Substitutions in an antibody Fv against a DUF1059 protein

The target is a DUF1059 domain-containing protein from Paraburkholderia: MTRKYIDCREFPSETNCTVALSADSDGELLEAAVQHAVSVHKHADSPELREQLKTLFHEGTPPVEARHA

The starting Fv, with heavy (HC) and light (LC) chains each numbered sequentially: VH: QVQLQQSGPRLVRPSQTLSLTCAISGDSVSSTGVAWSWIRQSPSRGLEWLGRTFYYSKWYNDYAVSVKSRITVNPDTSRNQFTLQLNSVTPEDTALYYCARETSGGETLLLGIFDYWGQGTLVTVSS VL: QSALTQPASVSGSPGQSITISCTGTSSRVRRLNDVNWYQQHPDKAPKVLLYEDSKRPSGVSSRFSGSKSGNTASLTISGLQAEDQADYHCSSLMLWLTTVFGGGTKLTVL

All structures and binding effects here are model predictions, not experimental findings.

The first variant is LC M94T, in CDR-L3, where the methionine makes a backbone hydrogen bond to target Q52. With this substitution, the predicted complex seems far more loosely bound, so the starting design remains the template. No reliable pose emerges, though a β-branched side chain might distort the loop.

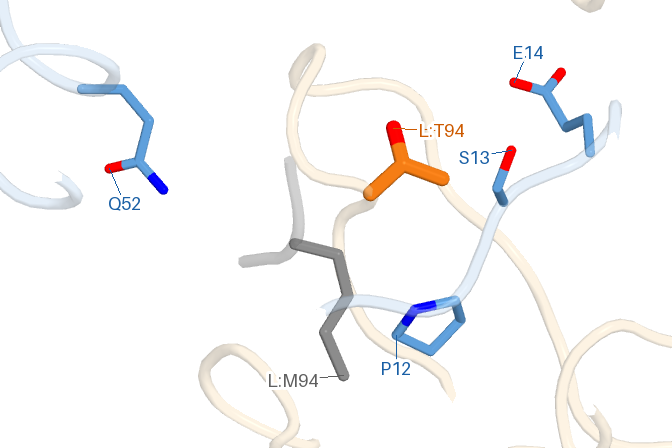
LC M94T near target P12, S13, E14 and Q52, with the old side chain gray, the new one orange and target residues blue. Only one of the repeated predictions is pictured each time, with dashes for its possible hydrogen bonds; the discussion ignores those that don't recur across predictions.

LC M94E puts a carboxylate on the same backbone partner of target Q52. The predicted consequence is greatly weakened binding. The Fv cannot be placed with confidence; perhaps a charge is costly to desolvate here.

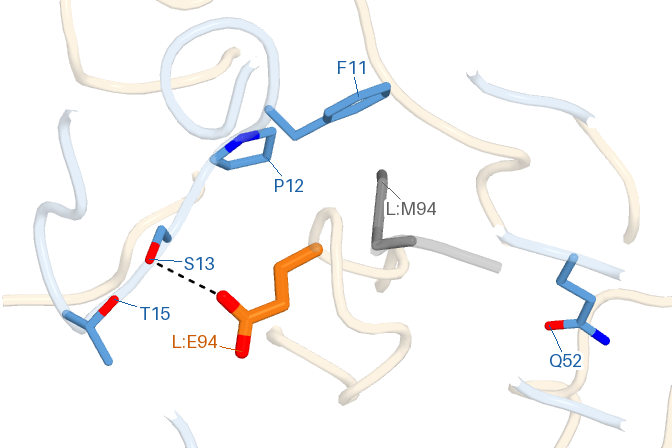
LC M94E with target F11, P12, S13 and Q52.

LC M94H comes paired with LC R31I, which removes a CDR-L1 arginine that hydrogen-bonds to the backbone of target T55 and lies against L56 and H58. With both, computed binding comes out weaker than for the template. The pose is uncertain, and either substitution could be responsible.

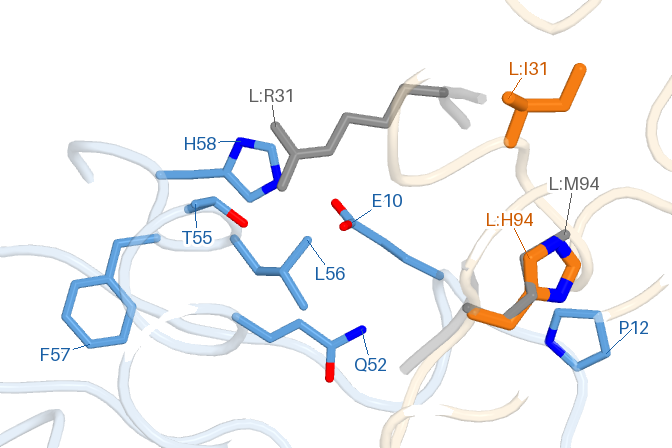
LC R31I and M94H, laid onto the template's pose, with target P12, Q52, T55, L56 and H58.

LC W96T replaces a tryptophan that nestles against target H36, A37, H41 and L53 and makes backbone hydrogen bonds to H43 and Q52. With threonine, the modelled complex seems much more loosely bound. There is no dependable pose, but so small a side chain presumably cannot cover the surface the indole did.

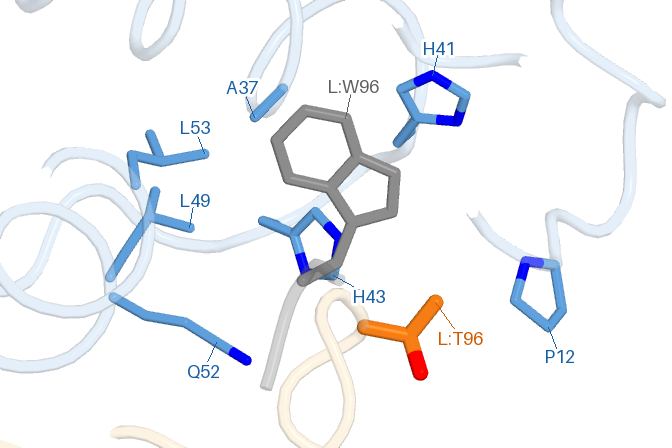
LC W96T with target A37, H41, H43 and L53.

LC W96F puts a smaller aromatic at that site, while LC M94P alters the backbone that bonds to target Q52. The expected consequence is weakened binding, and no clear pose results. Proline lacks an amide hydrogen and phenylalanine has less surface than tryptophan, so either could plausibly hurt.

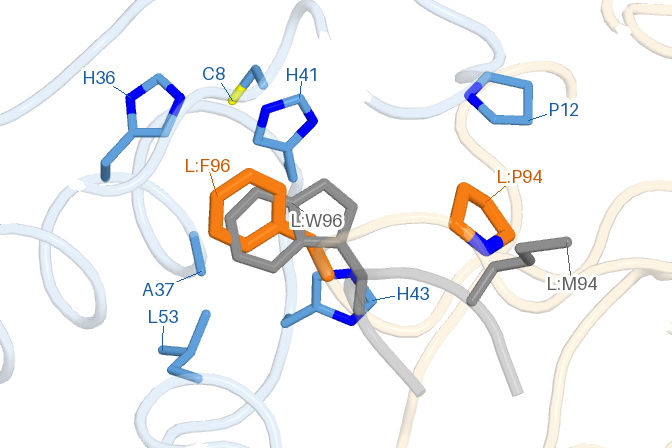
LC W96F and M94P with target P12, H36, A37 and H41.

LC M94N places a short amide at the position bonded to target Q52. With it, predicted binding comes out far weaker than for the template. No trustworthy pose is available to explain this, although asparagine, like threonine and glutamate, might compete for the loop's backbone hydrogen bonds.

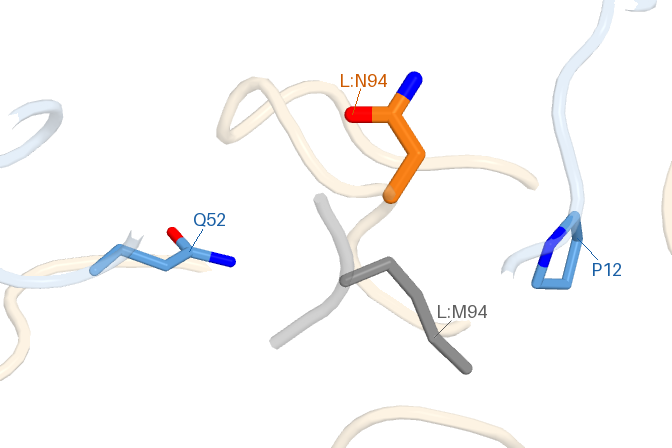
LC M94N with target P12 and Q52.

HC L109G and LC L95A trim two leucines, the first resting on target P47, E48 and E51, the second on F11. With both, the modelled complex seems just as tightly bound, and the template stays. HC G109 only grazes target E48, while LC A95 still reaches F11, suggesting that neither leucine is essential in this pose.

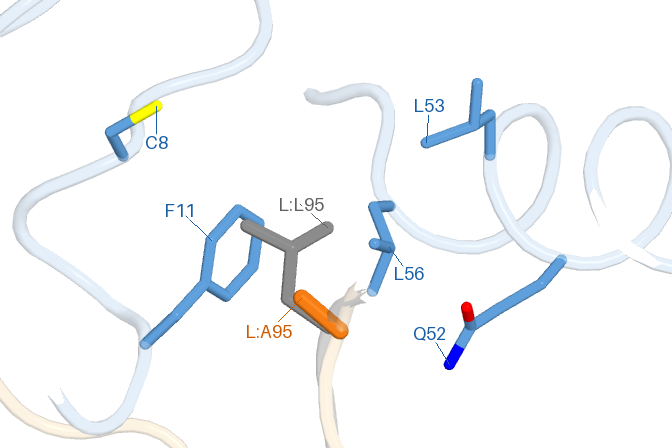
LC L95A with target C8, F11, Q52 and L56.

The next variant combines HC L109P, HC L110V and LC M94Q. In CDR-H3, HC L109 covers target P47, E48 and E51, and HC L110 covers E51, Q52 and T55; LC M94 has its backbone bond to Q52. The predicted consequence is strengthened binding, and this becomes the template. HC P109 just brushes target E48 and E51, HC V110 keeps Q52, and LC Q94 retains the backbone bond while adding packing on P12. Elsewhere, HC K68 gains a hydrogen bond to the backbone of target K42, and LC R28 meets A66. A stiffer CDR-H3 may help, but no single substitution can take the credit.

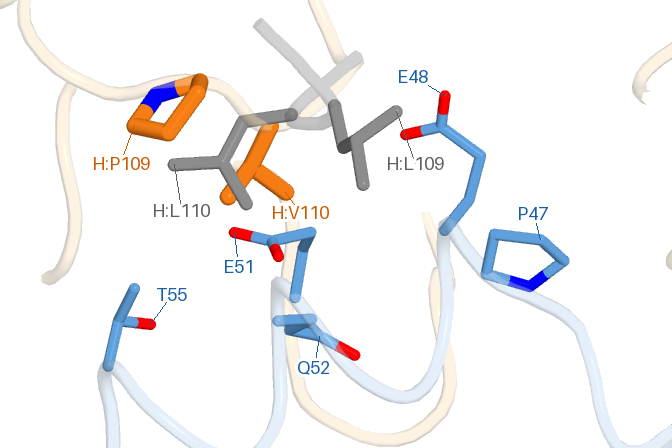
HC L110V and L109P with target P47, E48, E51, Q52 and T55.

LC Q94A cuts back the glutamine that now touches target P12 and Q52. With alanine, computed binding comes out about equal to the template, which is kept. Both contacts survive, so a long side chain appears unnecessary, at least in this background. The earlier losses here may reflect what those side chains introduced more than the absence of methionine.

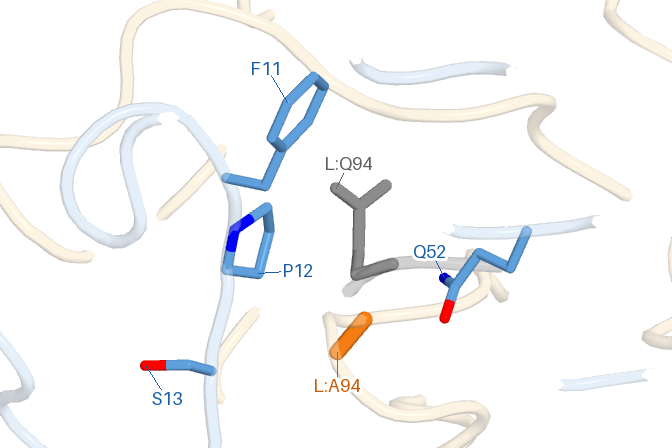
LC Q94A with target F11, P12, S13 and Q52.

LC R30Y, Q94L and L97N come together. The arginine forms a salt bridge with target E10, the glutamine contacts P12 and Q52, and LC L97 sits among H43, E48, L49 and Q52, with a backbone bond to the last. With all three, the predicted complex seems far more loosely bound. The pose is unresolved. Losing the salt bridge and making a packed leucine polar are both plausible causes, and the change at LC 94 cannot be excluded.

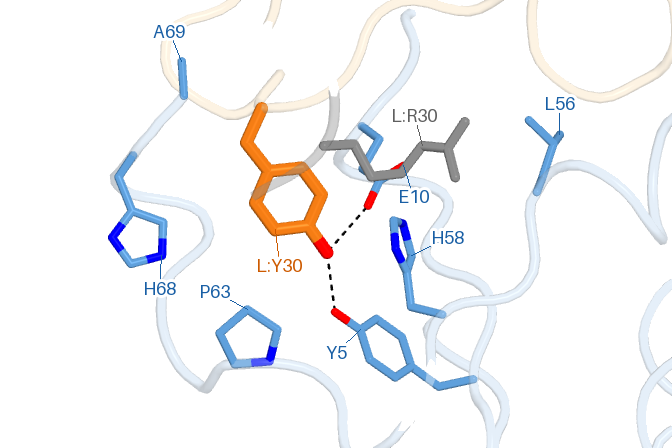
LC R30Y with target E10, H58, P63 and H68.

HC P109N, LC N33Q and LC Q94M change a proline that skims target E48 and E51, an asparagine that skims F11 and L56, and the glutamine at P12 and Q52. The expected consequence is preserved binding, and none is carried forward. LC Q33 hydrogen-bonds to target Q52 and T55, while the other two positions keep their contacts. The new bonds may simply repay the cost of displacing water.

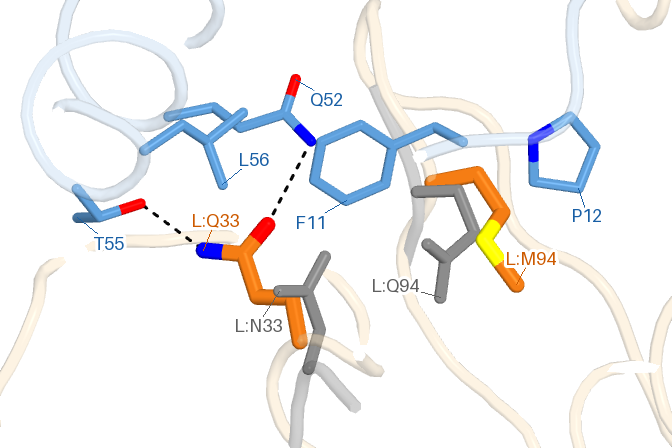
LC Q94M and N33Q with target F11, P12, Q52 and T55.

LC S26T, N33S and L95F alter a serine with no steady contact, the same lightly engaged asparagine, and a leucine lying on target C8 and F11. With these, modelled binding comes out level with the template, which stays. LC F95 spreads over target I6, D7, C8, F11 and L56, but LC A3 and Q94 lose P12. The extra packing may therefore be only a trade.

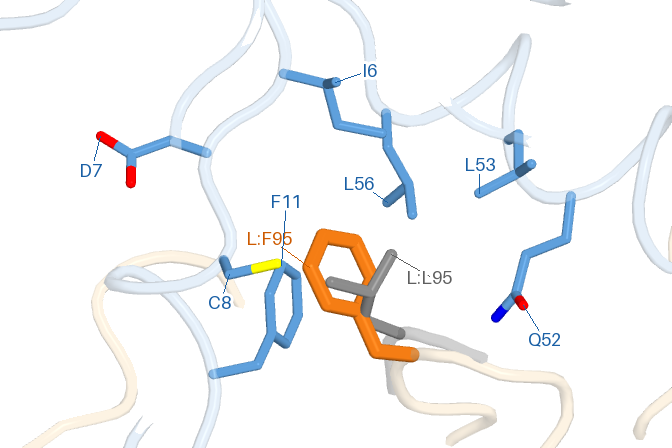
LC L95F with target I6, D7, C8, F11 and L56.

HC V110L is combined with LC L93Y and T99N. The valine rests on target Q52, LC L93 just reaches it, and LC T99 has no persistent partner. With this set, the predicted complex seems more loosely bound. HC L110 and LC Y93 both press on target Q52 and the pose shifts: HC F54 loses E48, while LC R28 leaves A66 and gains N16 and C17. Crowding at target Q52 or an altered CDR-L3 shape could be responsible.

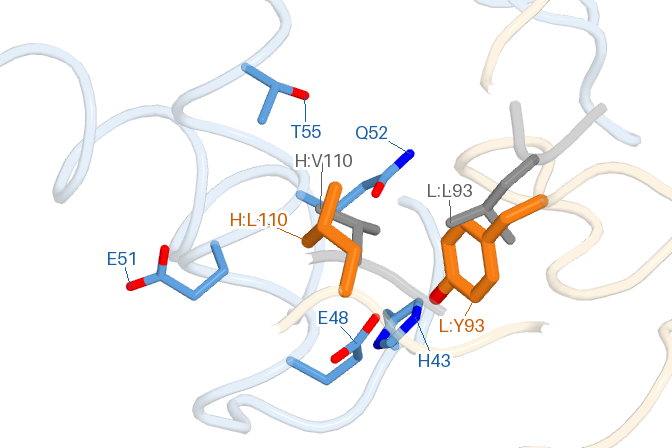
HC V110L and LC L93Y with target E48, E51, Q52 and T55.

HC G106E changes a glycine with no stable target contact, and LC Q94M restores methionine beside target P12 and Q52. The computed consequence is strengthened binding, making this the template. HC E106 has no steady contact either, and LC M94 keeps the Q52 bond but not the P12 packing. HC T108 gains target T55, HC V110 gains E51, and LC R31 bonds to the T55 backbone. The glutamate might reposition CDR-H3, though its effect is not isolated.

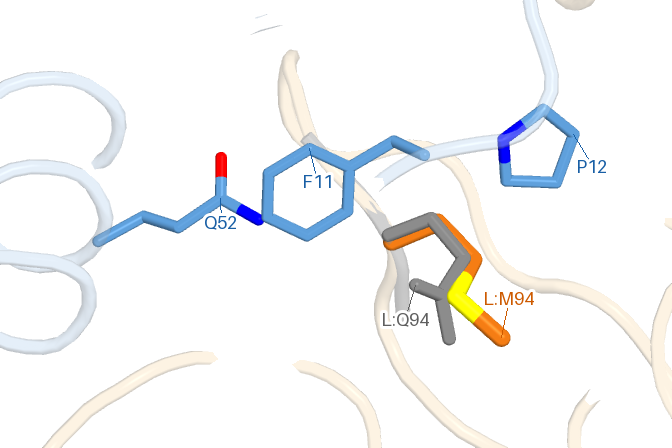
LC Q94M with target F11, P12 and Q52.

LC T98G removes a CDR-L3 side chain that makes no lasting contact with the target. With glycine, predicted binding comes out far stronger than for the template, and the variant takes its place. LC G98 has no steady partner, but the pose shifts. HC L111 gains a backbone hydrogen bond to target E48, LC S27 pairs backbone to backbone with A69, and LC R28 bonds to the backbone of C8. The bonds from LC R31 to target T55 and LC M94 to Q52 are lost. Glycine probably permits a loop conformation that threonine resists, letting the Fv reseat.

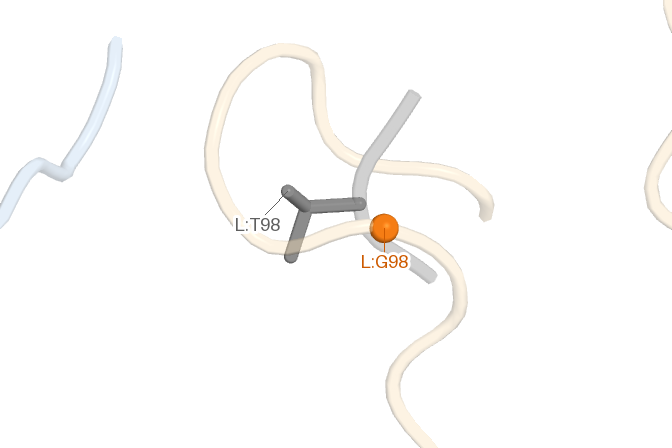
LC T98G, with no target residue close enough to be drawn.

HC Y56H changes a CDR-H2 tyrosine lying on target P47, and LC T99G replaces a threonine without steady contacts. With the pair, the modelled complex seems much more loosely bound. HC H56 still meets target P47, but HC T108 loses T55, LC S27 loses H68 and LC R28 loses E10. A second glycine may slacken the loop too much, or histidine may be a poorer partner for proline.

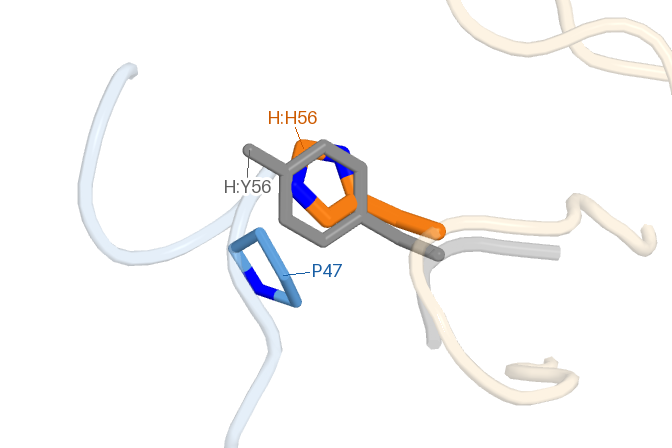
HC Y56H with target P47.

HC Y56D replaces that same tyrosine, alongside LC L95I and W96F. In this template LC L95 touches target F11, Q52, L53 and L56, and LC W96 touches C8, S13, A37 and H41. The predicted consequence is greatly weakened binding. The new residues keep most of their partners, so their contacts explain little, although LC R28 loses packing on target E10 and F11. Aspartate near the acidic target E48, or the smaller ring at LC 96, may contribute.

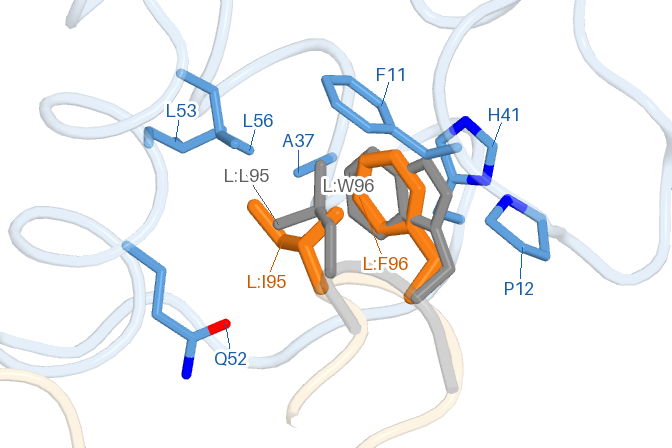
LC W96F and L95I with target F11, A37, H41, L53 and L56.

HC V110Y enlarges the valine set against target E51 and Q52. With tyrosine, computed binding comes out about equal to the template, which is retained. The ring touches target Q52 and T55 while HC T108 loses T55, apparently exchanging one contact for another.

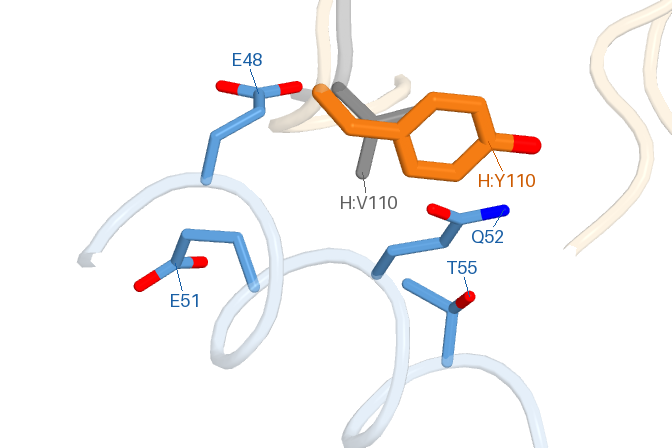
HC V110Y with target E48, E51, Q52 and T55.

The best design overall carries HC G106E, L109P and L110V with LC T98G. Its interface is confidently modelled, and it is predicted to bind far more strongly than the starting Fv.

Its sequence is: VH: QVQLQQSGPRLVRPSQTLSLTCAISGDSVSSTGVAWSWIRQSPSRGLEWLGRTFYYSKWYNDYAVSVKSRITVNPDTSRNQFTLQLNSVTPEDTALYYCARETSGEETPVLGIFDYWGQGTLVTVSS VL: QSALTQPASVSGSPGQSITISCTGTSSRVRRLNDVNWYQQHPDKAPKVLLYEDSKRPSGVSSRFSGSKSGNTASLTISGLQAEDQADYHCSSLMLWLGTVFGGGTKLTVL

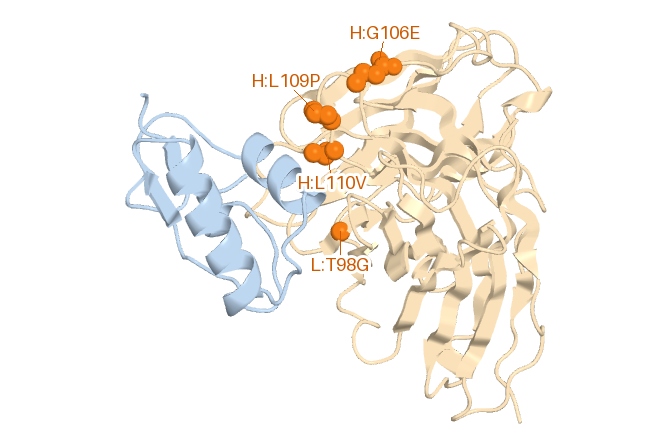
The whole final complex, target pale blue and binder pale orange, with side chains that differ from the start as orange spheres.

The predictions favor a hydrophobic CDR-L3 core: tryptophan at LC 96 against target C8, S13, A37 and H41, a nonpolar residue at LC 95 against F11, L53 and L56, and leucine at LC 97 on P12. Glycine at LC 98 is the one gain traced to a single substitution, probably acting through loop shape. In the resulting pose, arginine at LC 28 hydrogen-bonds to the target backbone at C8, F11, N16 and C17, although it is never varied.

On the heavy chain, the favored design sets aromatic HC F54, Y56 and Y60 over target S46 to E48, with HC T108, V110 and L111 along the helix from E48 to T55. HC 109 and 110 seem tolerant of different sizes. The predictions argue against threonine at LC 96 and against threonine, glutamate or asparagine at LC 94. Less certainly, since these changes come only in combinations, they discourage replacing HC Y56 or LC R30, R31, L93, L97 or T99. Added contacts alone often leave predicted binding unchanged; how the loops seat on this target appears to matter more.